# Replacements in an antibody Fv against ribosomal protein bS16

The target was small ribosomal subunit protein bS16 from the Microgenomates group: MAVAIKLIRYGKKGQPSYRIVAIDKREKRNGPYIEKIGLYNPITSPPQLTINKERYDYWLMKGAELSEGMIKLKKQLNKSFIKQK

The starting Fv was: VH: EVQLVESGGGLVQPGGSLRLSCVASGLTLSNYAMSWVRQAPGKGLEWVSAISGYDGSTYYSDSVKGRFTISRDSSMNTLYLQMDSLRVEDTAVYFCAREFSSRGRDYGTVPDGFDYWGQGTLVTVSS VL: QSVVTQPPSVSAAPGQKVTISCSGGSFDVGNLEVSWYQQLPGTAPKLLIYDLDKRPSGIPDRFSGSKSGTSATLDITGLQTGDEADYYCGTTDFSKNITVFGGGTKLTVL

Predicted complex (target, then binder):
Amino acid sequence: MAVAIKLIRYGKKGQPSYRIVAIDKREKRNGPYIEKIGLYNPITSPPQLTINKERYDYWLMKGAELSEGMIKLKKQLNKSFIKQK
Amino acid sequence: EVQLVESGGGLVQPGGSLRLSCVASGLTLSNYAMSWVRQAPGKGLEWVSAISGYDGSTYYSDSVKGRFTISRDSSMNTLYLQMDSLRVEDTAVYFCAREFSSRGRDYGTVPDGFDYWGQGTLVTVSS
Amino acid sequence: QSVVTQPPSVSAAPGQKVTISCSGGSFDVGNLEVSWYQQLPGTAPKLLIYDLDKRPSGIPDRFSGSKSGTSATLDITGLQTGDEADYYCGTTDFSKNITVFGGGTKLTVL
């Protein structure tokens, strides 16, 4: 199984909001994702980043690849995990 | 047409056990995340438990963790809630509900909402 | 668990508009995926709104969802006596992977 953790754009033009999802890379581009595991709202004050650490770690342990957008968030993800503990 | 029918409610003493069933028709239960939601008499809705449509991962509210077990039987197209160590505060109507997703199936327990509900089964926990 | 708050009751005359709010105190509900449910007396809940402001097929456009500040809102216009019901918002606490419902709002049509 080839799984990725990706950002999916929500929100209106000029008001970006994202959901963090696990998705099977073999599904078609608009196919269903496996689960939503978090959210990222970059334009709120402060920016909002919330992720379910248990599910994030589970998918990484299963060999999931992080998308380019998720890699860019890596430091902020680590801070979010400390806050959730 | 989609239908969800709960059964197995009844009167039980504190400390007792009960198993609820939810039989689905018009949908394949294992393709969807499913939840139990309860409503105490005269009170609001309380989410109880969910099971993932992808890998069968289970989730519980803090109020029921360690006492309740959600499961499903794909061959019977049936969702279950095993309730152990029942307390008076577990008295409620119990609904099963299907998760809704605008991108088709949502396997996880983070729904866009619950679009199909059963009519509920009453559980009364009393001496 | 996170606490999500709704007014306990609202009322208005037929043909008028009501607004029901869904707020979480320090919890910013208006930036989450919010759903709204109608529960007629003696029945199961019915989905009215998903993803904050979207209507499933078959829900009339006099039901609308939006946000106001850090709260989500449900507007019901053109009130009818058949709209007398309890209304619930629901949202997800992603950090705990749980669904949280508001306490409910009883709508009376006078």
């Amino acid at each position: 199984m080839a799984v990725a953790i990706k950002l999916i754009r929500y929100g209106k033009k000029g008001q970006p909001s994202y959901r963090i999802v696990a998705i099977d890379k073999r599904e078609k581009r608009n196919g269903p994702y496996i689960e939503k595991i978090g959210l990222y709202n970059p334009i709120t004050s402060p920016p909002q980043l919330t992720i379910n650490k248990e599910r994030y770690d589970y998918w990484l342990m299963k060999g999931a690849e992080l998308s380019e957008g998720m890699i860019k968030l890596k430091k902020q993800l680590n801070k979010s995990f400390i806050k959730q503990k | 047409e989609v239908q969800l029918v709960e059964s197995g409610g009844g009167l039980v003493q504190p400390g007792g056990s009960l198993r609820l069933s939810c039989v689905a028709s018009g949908l394949t239960l294992s393709n969807y995340a499913m939840s139990w939601v309860r409503q105490a008499p005269g009170k609001g809705l309380e989410w109880v438990s969910a099971i993932s449509g992808y890998d069968g991962s289970t989730y519980y509210s803090d109020s029921v963790k360690g006492r309740f077990t959600i499961s499903r039987d794909s061959s019977m197209n049936t969702l279950y809630l095993q309730m152990d160590s029942l307390r008076v505060e577990d008295t409620a109507v119990y609904f099963c509900a299907r998760e809704f997703s605008s991108r088709g199936r949502d396997y996880g327990t983070v729904p866009d909402g619950f679009d199909y509900w059963g009519q509920g089964t009453l559980v009364t926990v009393s001496s | 668990q996170s606490v999500v708050t709704q007014p306990p009751s609202v009322s208005a005359a037929p043909g008028q508009k009501v607004t029901i709010s869904c707020s979480g105190g320090s919890f910013d509900v208006g930036n989450l995926e919010v759903s709204w449910y109608q529960q007629l007396p003696g029945t199961a809940p019915k989905l009215l709104i998903y993803d904050l402001d979207k209507r499933p097929s078959g829900i009339p456009d006099r039901f609308s969802g939006s946000k106001s500040g850090t709260s989500a809102t449900l507007d019901i216009t053109g009130l009818q006596t058949g709209d007398e019901a309890d209304y619930y918002c629901g949202t997800t606490d992603f950090s705990k992977n749980i669904t949280v419902f508001g306490g409910g709002t009883k709508l009376t049509v006078l």

Binder residues are marked VH or VL and numbered sequentially along each chain. None of these binders was made or assayed; all structures and outcomes were computed.

The site centred on the target strand from I34 to L39, flanked by a loop carrying P32 and Y33, a strand carrying R19, and a helix carrying R55 and W59. CDR-H3 lay along the loop and central strand, CDR-H2 met the helix, and VL covered target R19 and K36 to L39. Each trial modified the best design so far, called the incumbent.

## Trial 1: VH R103L

The VH R103L variant was predicted to bind worse than the starting design. The CDR-H3 arginine had rested against target I8 and Y33 and hydrogen-bonded to the G31 backbone. Leucine's side chain cannot donate that bond, a plausible cause, although the variant could not be placed reliably.

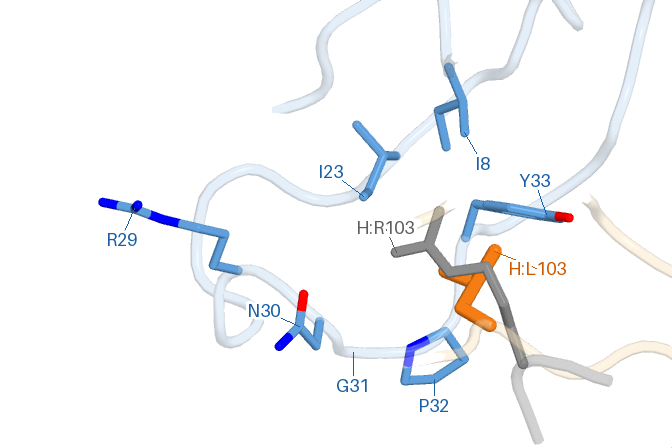
VH R103L overlaid on the earlier pose, with the old side chain gray, the new one orange, and target residues including I8, G31 and Y33 blue. These views use one predicted model apiece and draw its polar contacts as dashes; some don't hold up in repeat predictions, and the text doesn't count them.

## Trial 2: VH Y59W

The predicted effect of VH Y59W was an improvement, and it was kept. This CDR-H2 position exchanged a hydrogen bond to target R55 for packing against it. Tryptophan's broad, electron-rich ring probably suited arginine's flat, positive head.

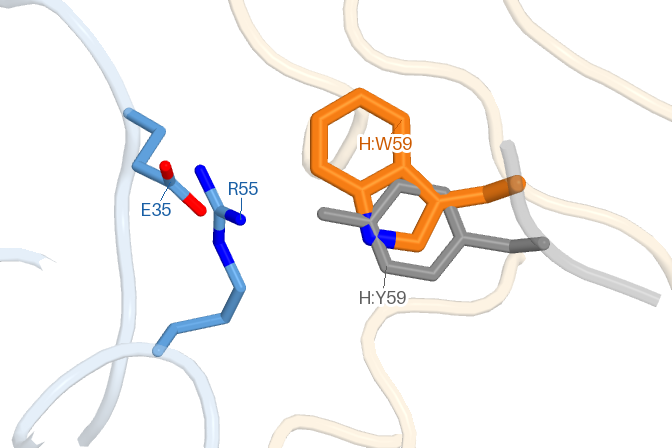
VH Y59W beside target E35 and R55.

## Trial 3: VH R105S; VL L52W, F94A, N97E

The computed affinity conferred by VH R105S with VL L52W, F94A and N97E trailed the incumbent's by far, with no dependable pose. In CDR-L3, F94 had covered target R19, K36, G38 and L39, while VL N97 met target N52. The other two positions had contributed little contact. Losing the phenyl ring was a likely but unisolated cause.

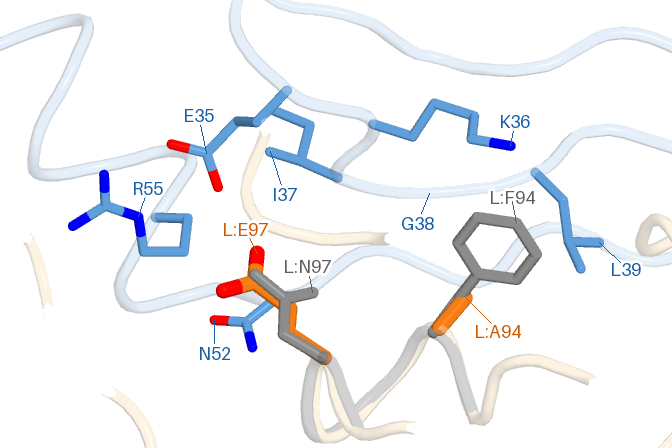
VL F94A and N97E overlaid on the earlier pose, near target K36, L39 and N52.

## Trial 4: VH R103M

The VH R103M variant was expected to bind worse than the incumbent, and its placement was uncertain. Arginine had bonded to the backbone of target R29 and G31 and leaned on N30 and Y33. Flexible methionine fell short as leucine had, suggesting that nonpolar contact could not substitute for arginine's polar tip.

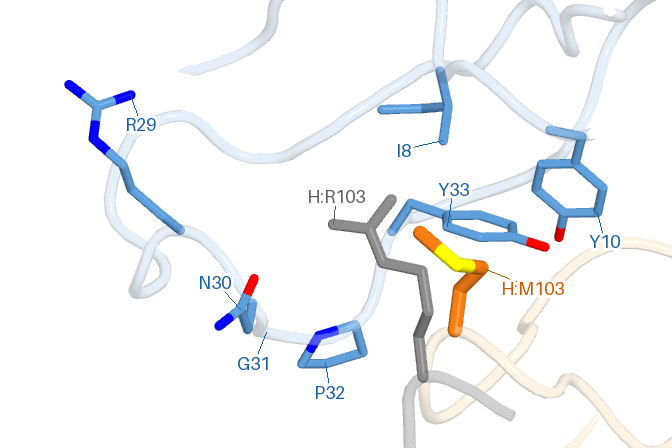
VH R103M beside target R29, G31 and Y33.

## Trial 5: VH Y54E, R105Y, Y107F; VL F94R

The modelled effect of VH Y54E, R105Y and Y107F with VL F94R was a large reduction in binding. VH Y54 had contacted target I34 and W59, VH Y107 had met target P32 and I34, and VH R105 had grazed the loop. Putting charges in place of the rings at VH 54 and VL 94 may have spoiled their packing, but no reliable complex emerged to confirm this.

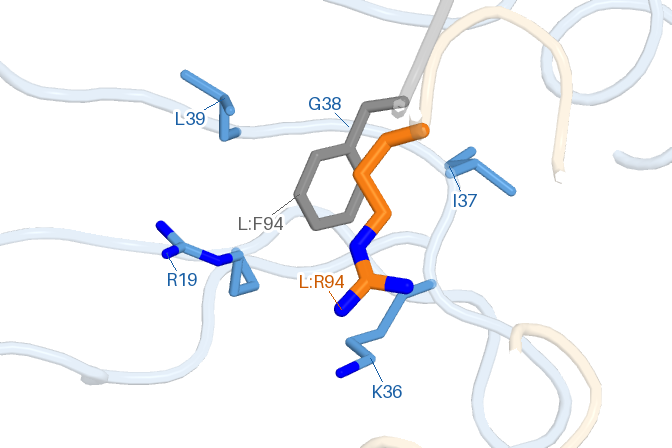
VL F94R overlaid on the earlier pose, near target R19, K36 and L39.

## Trial 6: VL E33R

The predicted affinity with VL E33R fell far below the incumbent's. The CDR-L1 glutamate had formed salt bridges with target R19 and K36 and touched Y10. The variant found no convincing pose, probably because reversing the charge turned attraction into repulsion.

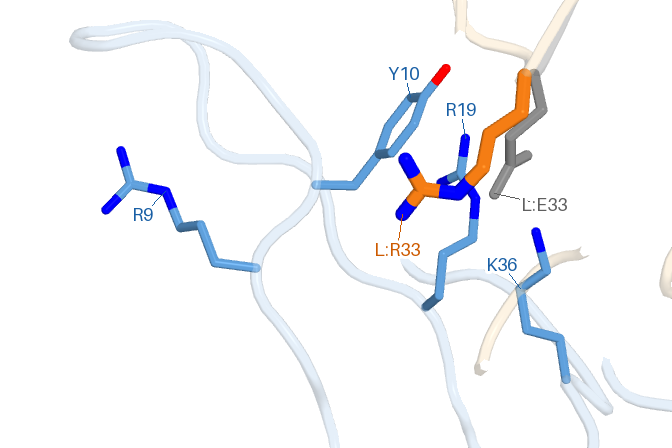
VL E33R overlaid on the earlier pose, near target Y10, R19 and K36.

## Trial 7: VH S57R, R105K, G108D

The VH S57R, R105K and G108D variant was predicted to bind far worse, and its geometry was unresolved. All three original residues had made only glancing contacts, respectively with target R55, with P32 and Y33, and with I34. An arginine near target R55 could have been repelled, but this trial could not separate the replacements.

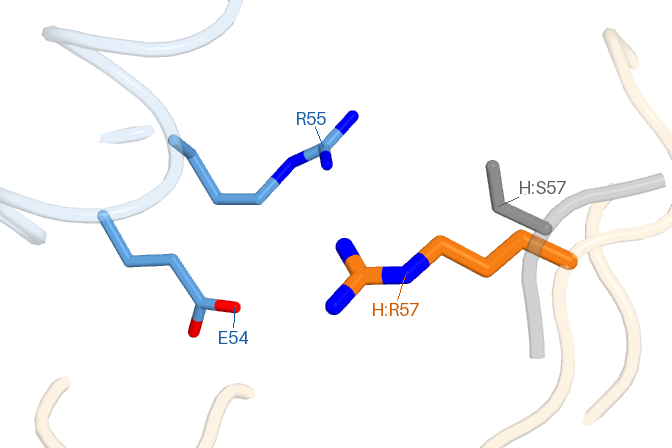
VH S57R beside target E54 and R55.

## Trial 8: VH R105K; VL F27N, N31Q, N97Y

The computed effect of VH R105K with VL F27N, N31Q and N97Y was an improvement, and all four were carried forward. VL Y97 retained contact with target N52, reached R55 and hydrogen-bonded to the K36 backbone. VL Q31 firmed up a marginal contact, meeting target T44 and bonding through its backbone to N41. VH K105 stayed peripheral, VL N27 had no lasting contact, and VL E33 lost its packing against target Y10. The longer side chains at VL 31 and 97 plausibly helped, though neither was tried alone.

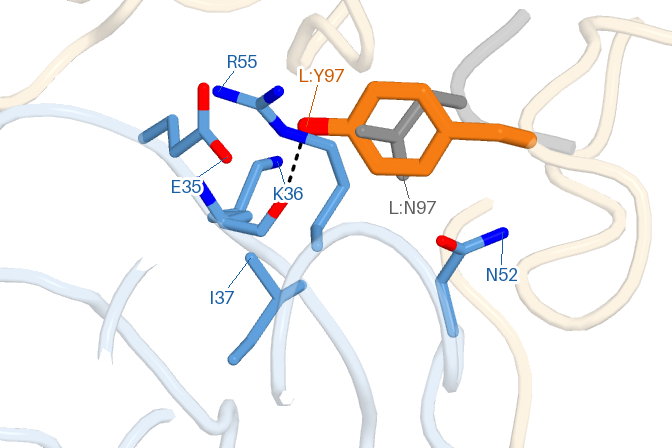
VL N97Y beside target K36, N52 and R55.

## Trial 9: VH D55N, D106E, P111I; VL F94D

The expected affinity conferred by VH D55N, D106E and P111I with VL F94D lagged far behind the incumbent's, without a trustworthy pose. VH D55 had hydrogen-bonded to target Y58, while VH D106 and P111 had little or no contact. VL F94 had lain across target K36 to L39, a surface that a small, charged aspartate probably covered poorly.

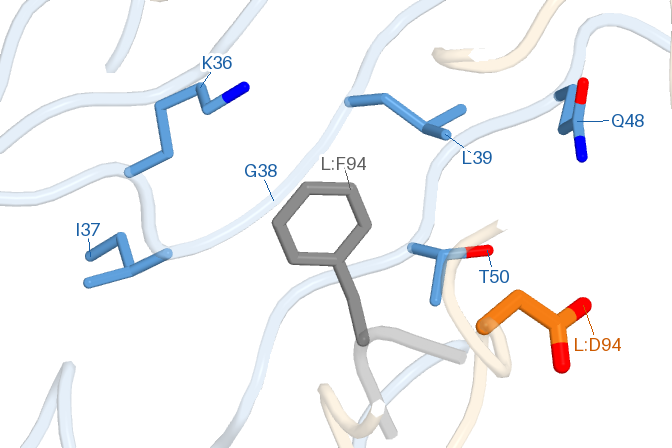
VL F94D overlaid on the earlier pose, near target K36 to L39.

## Trial 10: VH E99A, Y107G, G108D

The VH E99A, Y107G and G108D variant was predicted to bind better and became the incumbent. VH G108 had shared a backbone hydrogen bond with target I34; the aspartate instead lay against target E35 and bonded to the K36 backbone. VH A99 and G107 made no persistent contact.

Nearby, VH R103 reached target Y10, and VH K105 gained a salt bridge to target E27 and a backbone bond to Y33, although VL D53 lost its bridge to target K12. Moving the flexible glycine by one position may have let CDR-H3 settle differently.

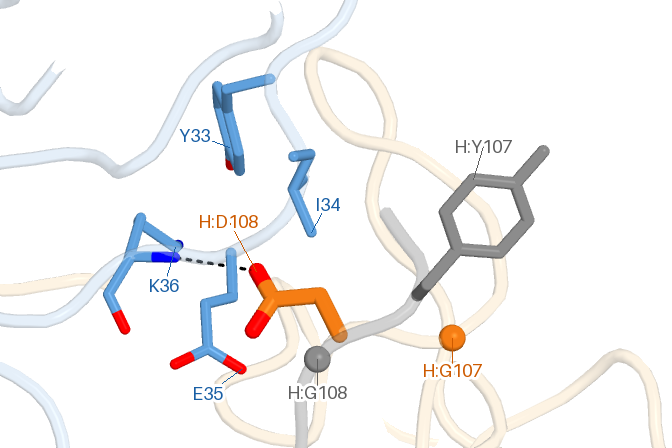
VH G108D and Y107G beside target Y33 to K36.

## Trial 11: VH G104W, P111S; VL E33Y, K96L

The predicted effect of VH G104W and P111S with VL E33Y and K96L was a large reduction, leaving the pose undetermined. Only VL E33 had been firmly engaged, and tyrosine could not reproduce its salt bridges to target R19 and K36. Tryptophan at VH 104 may also have crowded the target loop.

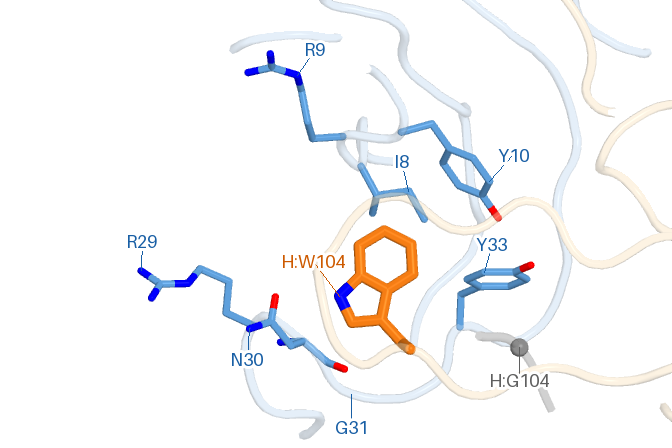
VH G104W overlaid on the earlier pose, near target Y10, G31 and Y33.

## Trial 12: VH S57R

The modelled affinity with VH S57R alone fell far short of the incumbent's. Serine had only brushed target R55. Arginine gained a salt bridge to target E35 but pressed against the positive R55. Elsewhere, VH S101 gained a bond to target Y33 and VL F94 lost contact with target I37. Repulsion apparently outweighed the gains, and might also explain trial 7.

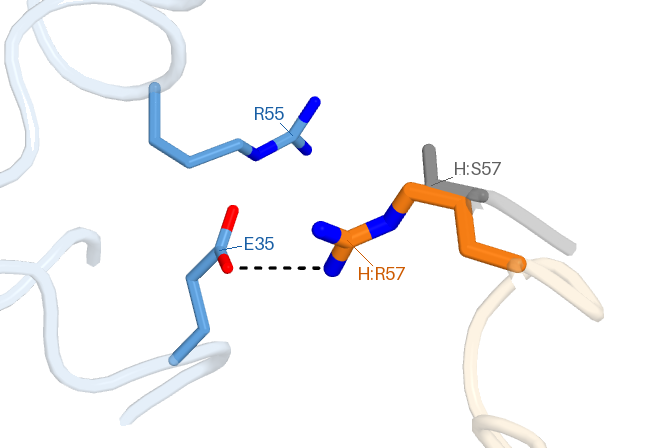
VH S57R beside target E35 and R55.

## Trial 13: VH V110Y; VL E33R, Y97Q

The variant combining VH V110Y with VL E33R and Y97Q was expected to bind far worse. All three original residues had engaged target K36, and no credible pose survived their replacement. The charge reversal had already been damaging alone; added bulk at VH 110 and the lost ring at VL 97 may have compounded it.

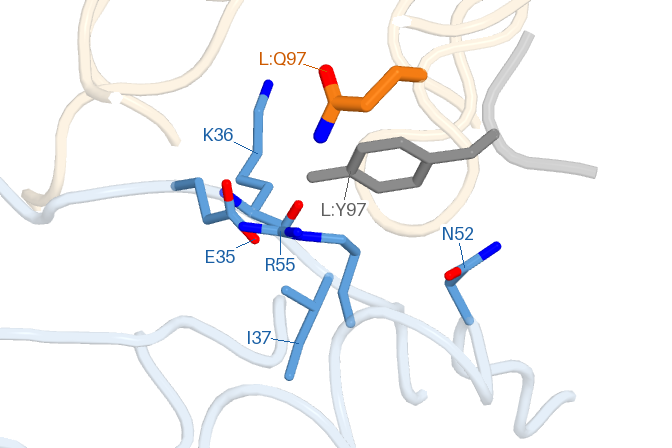
VL Y97Q overlaid on the earlier pose, near target K36, N52 and R55.

## Trial 14: VH Y54F

The computed effect of VH Y54F was roughly neutral, so the incumbent stayed. Phenylalanine sat against target I34 and W59 as tyrosine had, suggesting that the ring mattered more than the hydroxyl. Contacts gained elsewhere with target Y10, R19 and Y33 brought no evident advantage.

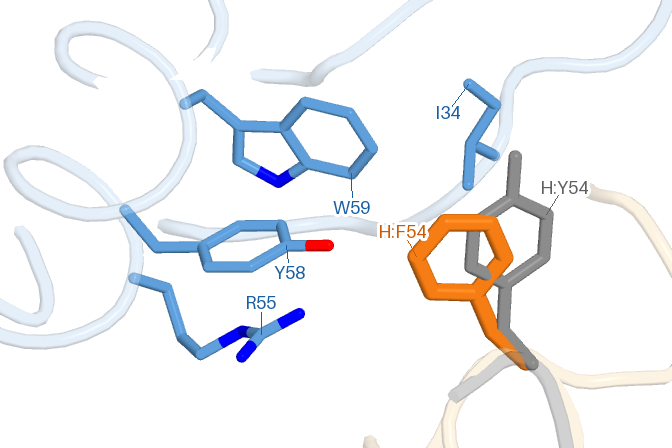
VH Y54F beside target I34 and W59.

## Trial 15: VL T92Q

The predicted affinity conferred by VL T92Q exceeded the incumbent's, and the replacement was kept. Neither residue at this CDR-L3 position consistently touched the target, so direct contacts did not explain the gain. Elsewhere, VH D108 gained a salt bridge to target K36 and VH R103 a backbone bond to target Y33, while VH K105 and V110 lost some packing. An indirect adjustment of CDR-H3 was one possibility.

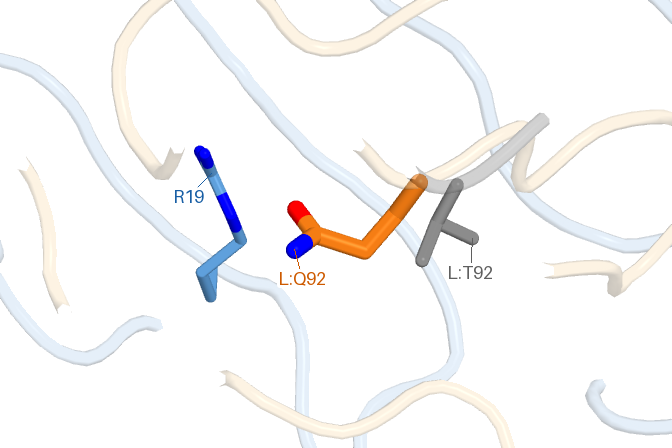
VL T92Q with target R19.

## Trial 16: VH R103D, G104E; VL N27F

The variant carrying VH R103D and G104E with VL N27F was predicted to bind far worse and could not be positioned with confidence. VH R103 had engaged target R9, Y10 and Y33, whereas the other two positions only skimmed the surface. Aspartate lacks arginine's reach and hydrogen-bond donors, a likely contributor given the leucine and methionine results.

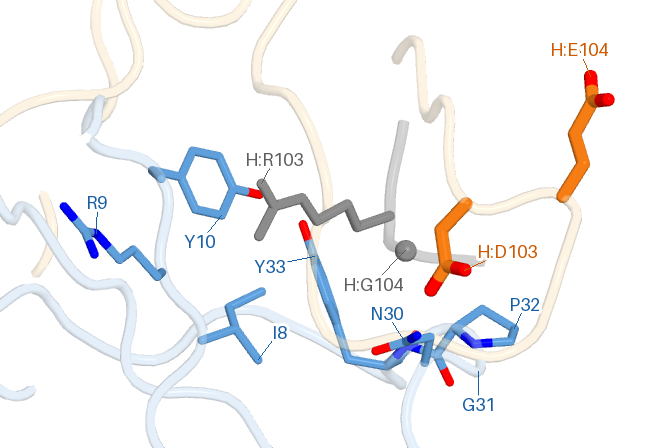
VH R103D and G104E overlaid on the earlier pose, near target R9, Y10 and Y33.

## The final design

The best design came from trial 15 and was predicted to bind far better than the start, with a confidently modelled interface. It carried VH Y59W, E99A, R105K, Y107G and G108D, and VL F27N, N31Q, T92Q and N97Y.

Its sequence was: VH: EVQLVESGGGLVQPGGSLRLSCVASGLTLSNYAMSWVRQAPGKGLEWVSAISGYDGSTWYSDSVKGRFTISRDSSMNTLYLQMDSLRVEDTAVYFCARAFSSRGKDGDTVPDGFDYWGQGTLVTVSS VL: QSVVTQPPSVSAAPGQKVTISCSGGSNDVGQLEVSWYQQLPGTAPKLLIYDLDKRPSGIPDRFSGSKSGTSATLDITGLQTGDEADYYCGTQDFSKYITVFGGGTKLTVL

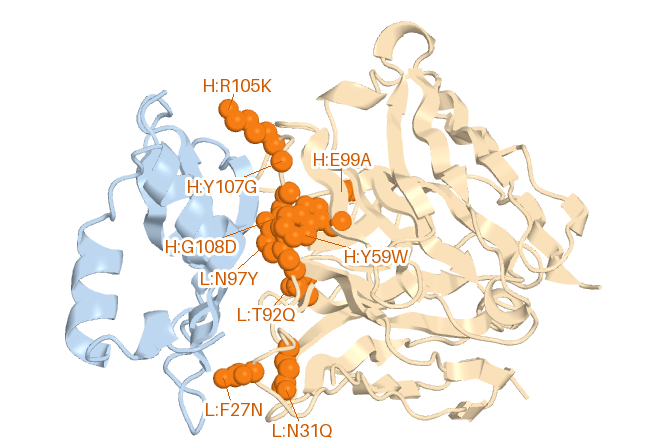
The final complex, with the target pale blue, the binder pale orange, and side chains differing from the start as orange spheres.

## What bS16 wanted from a binder

The predictions favored acidic side chains facing target R19 and K36, supplied by VL E33, VH D108 and VH D112. Around them they favored aromatic rings: VL F94 across target K36 to L39, VH W59 and VL Y97 against target R55, and tyrosine or phenylalanine at VH 54 against target I34 and W59. The preferred CDR-H3 made backbone hydrogen bonds along target Y33 to K36, with arginine at VH 103 bonding to the target backbone and lysine at VH 105 pairing with target E27. Glutamine at VL 92 seemed to help indirectly.

The clearest things to avoid were arginine at VL 33 or VH 57, both facing positive target residues, and nonpolar replacements for VH R103. Removing the VL F94 ring also accompanied large predicted losses every time, though always alongside other replacements.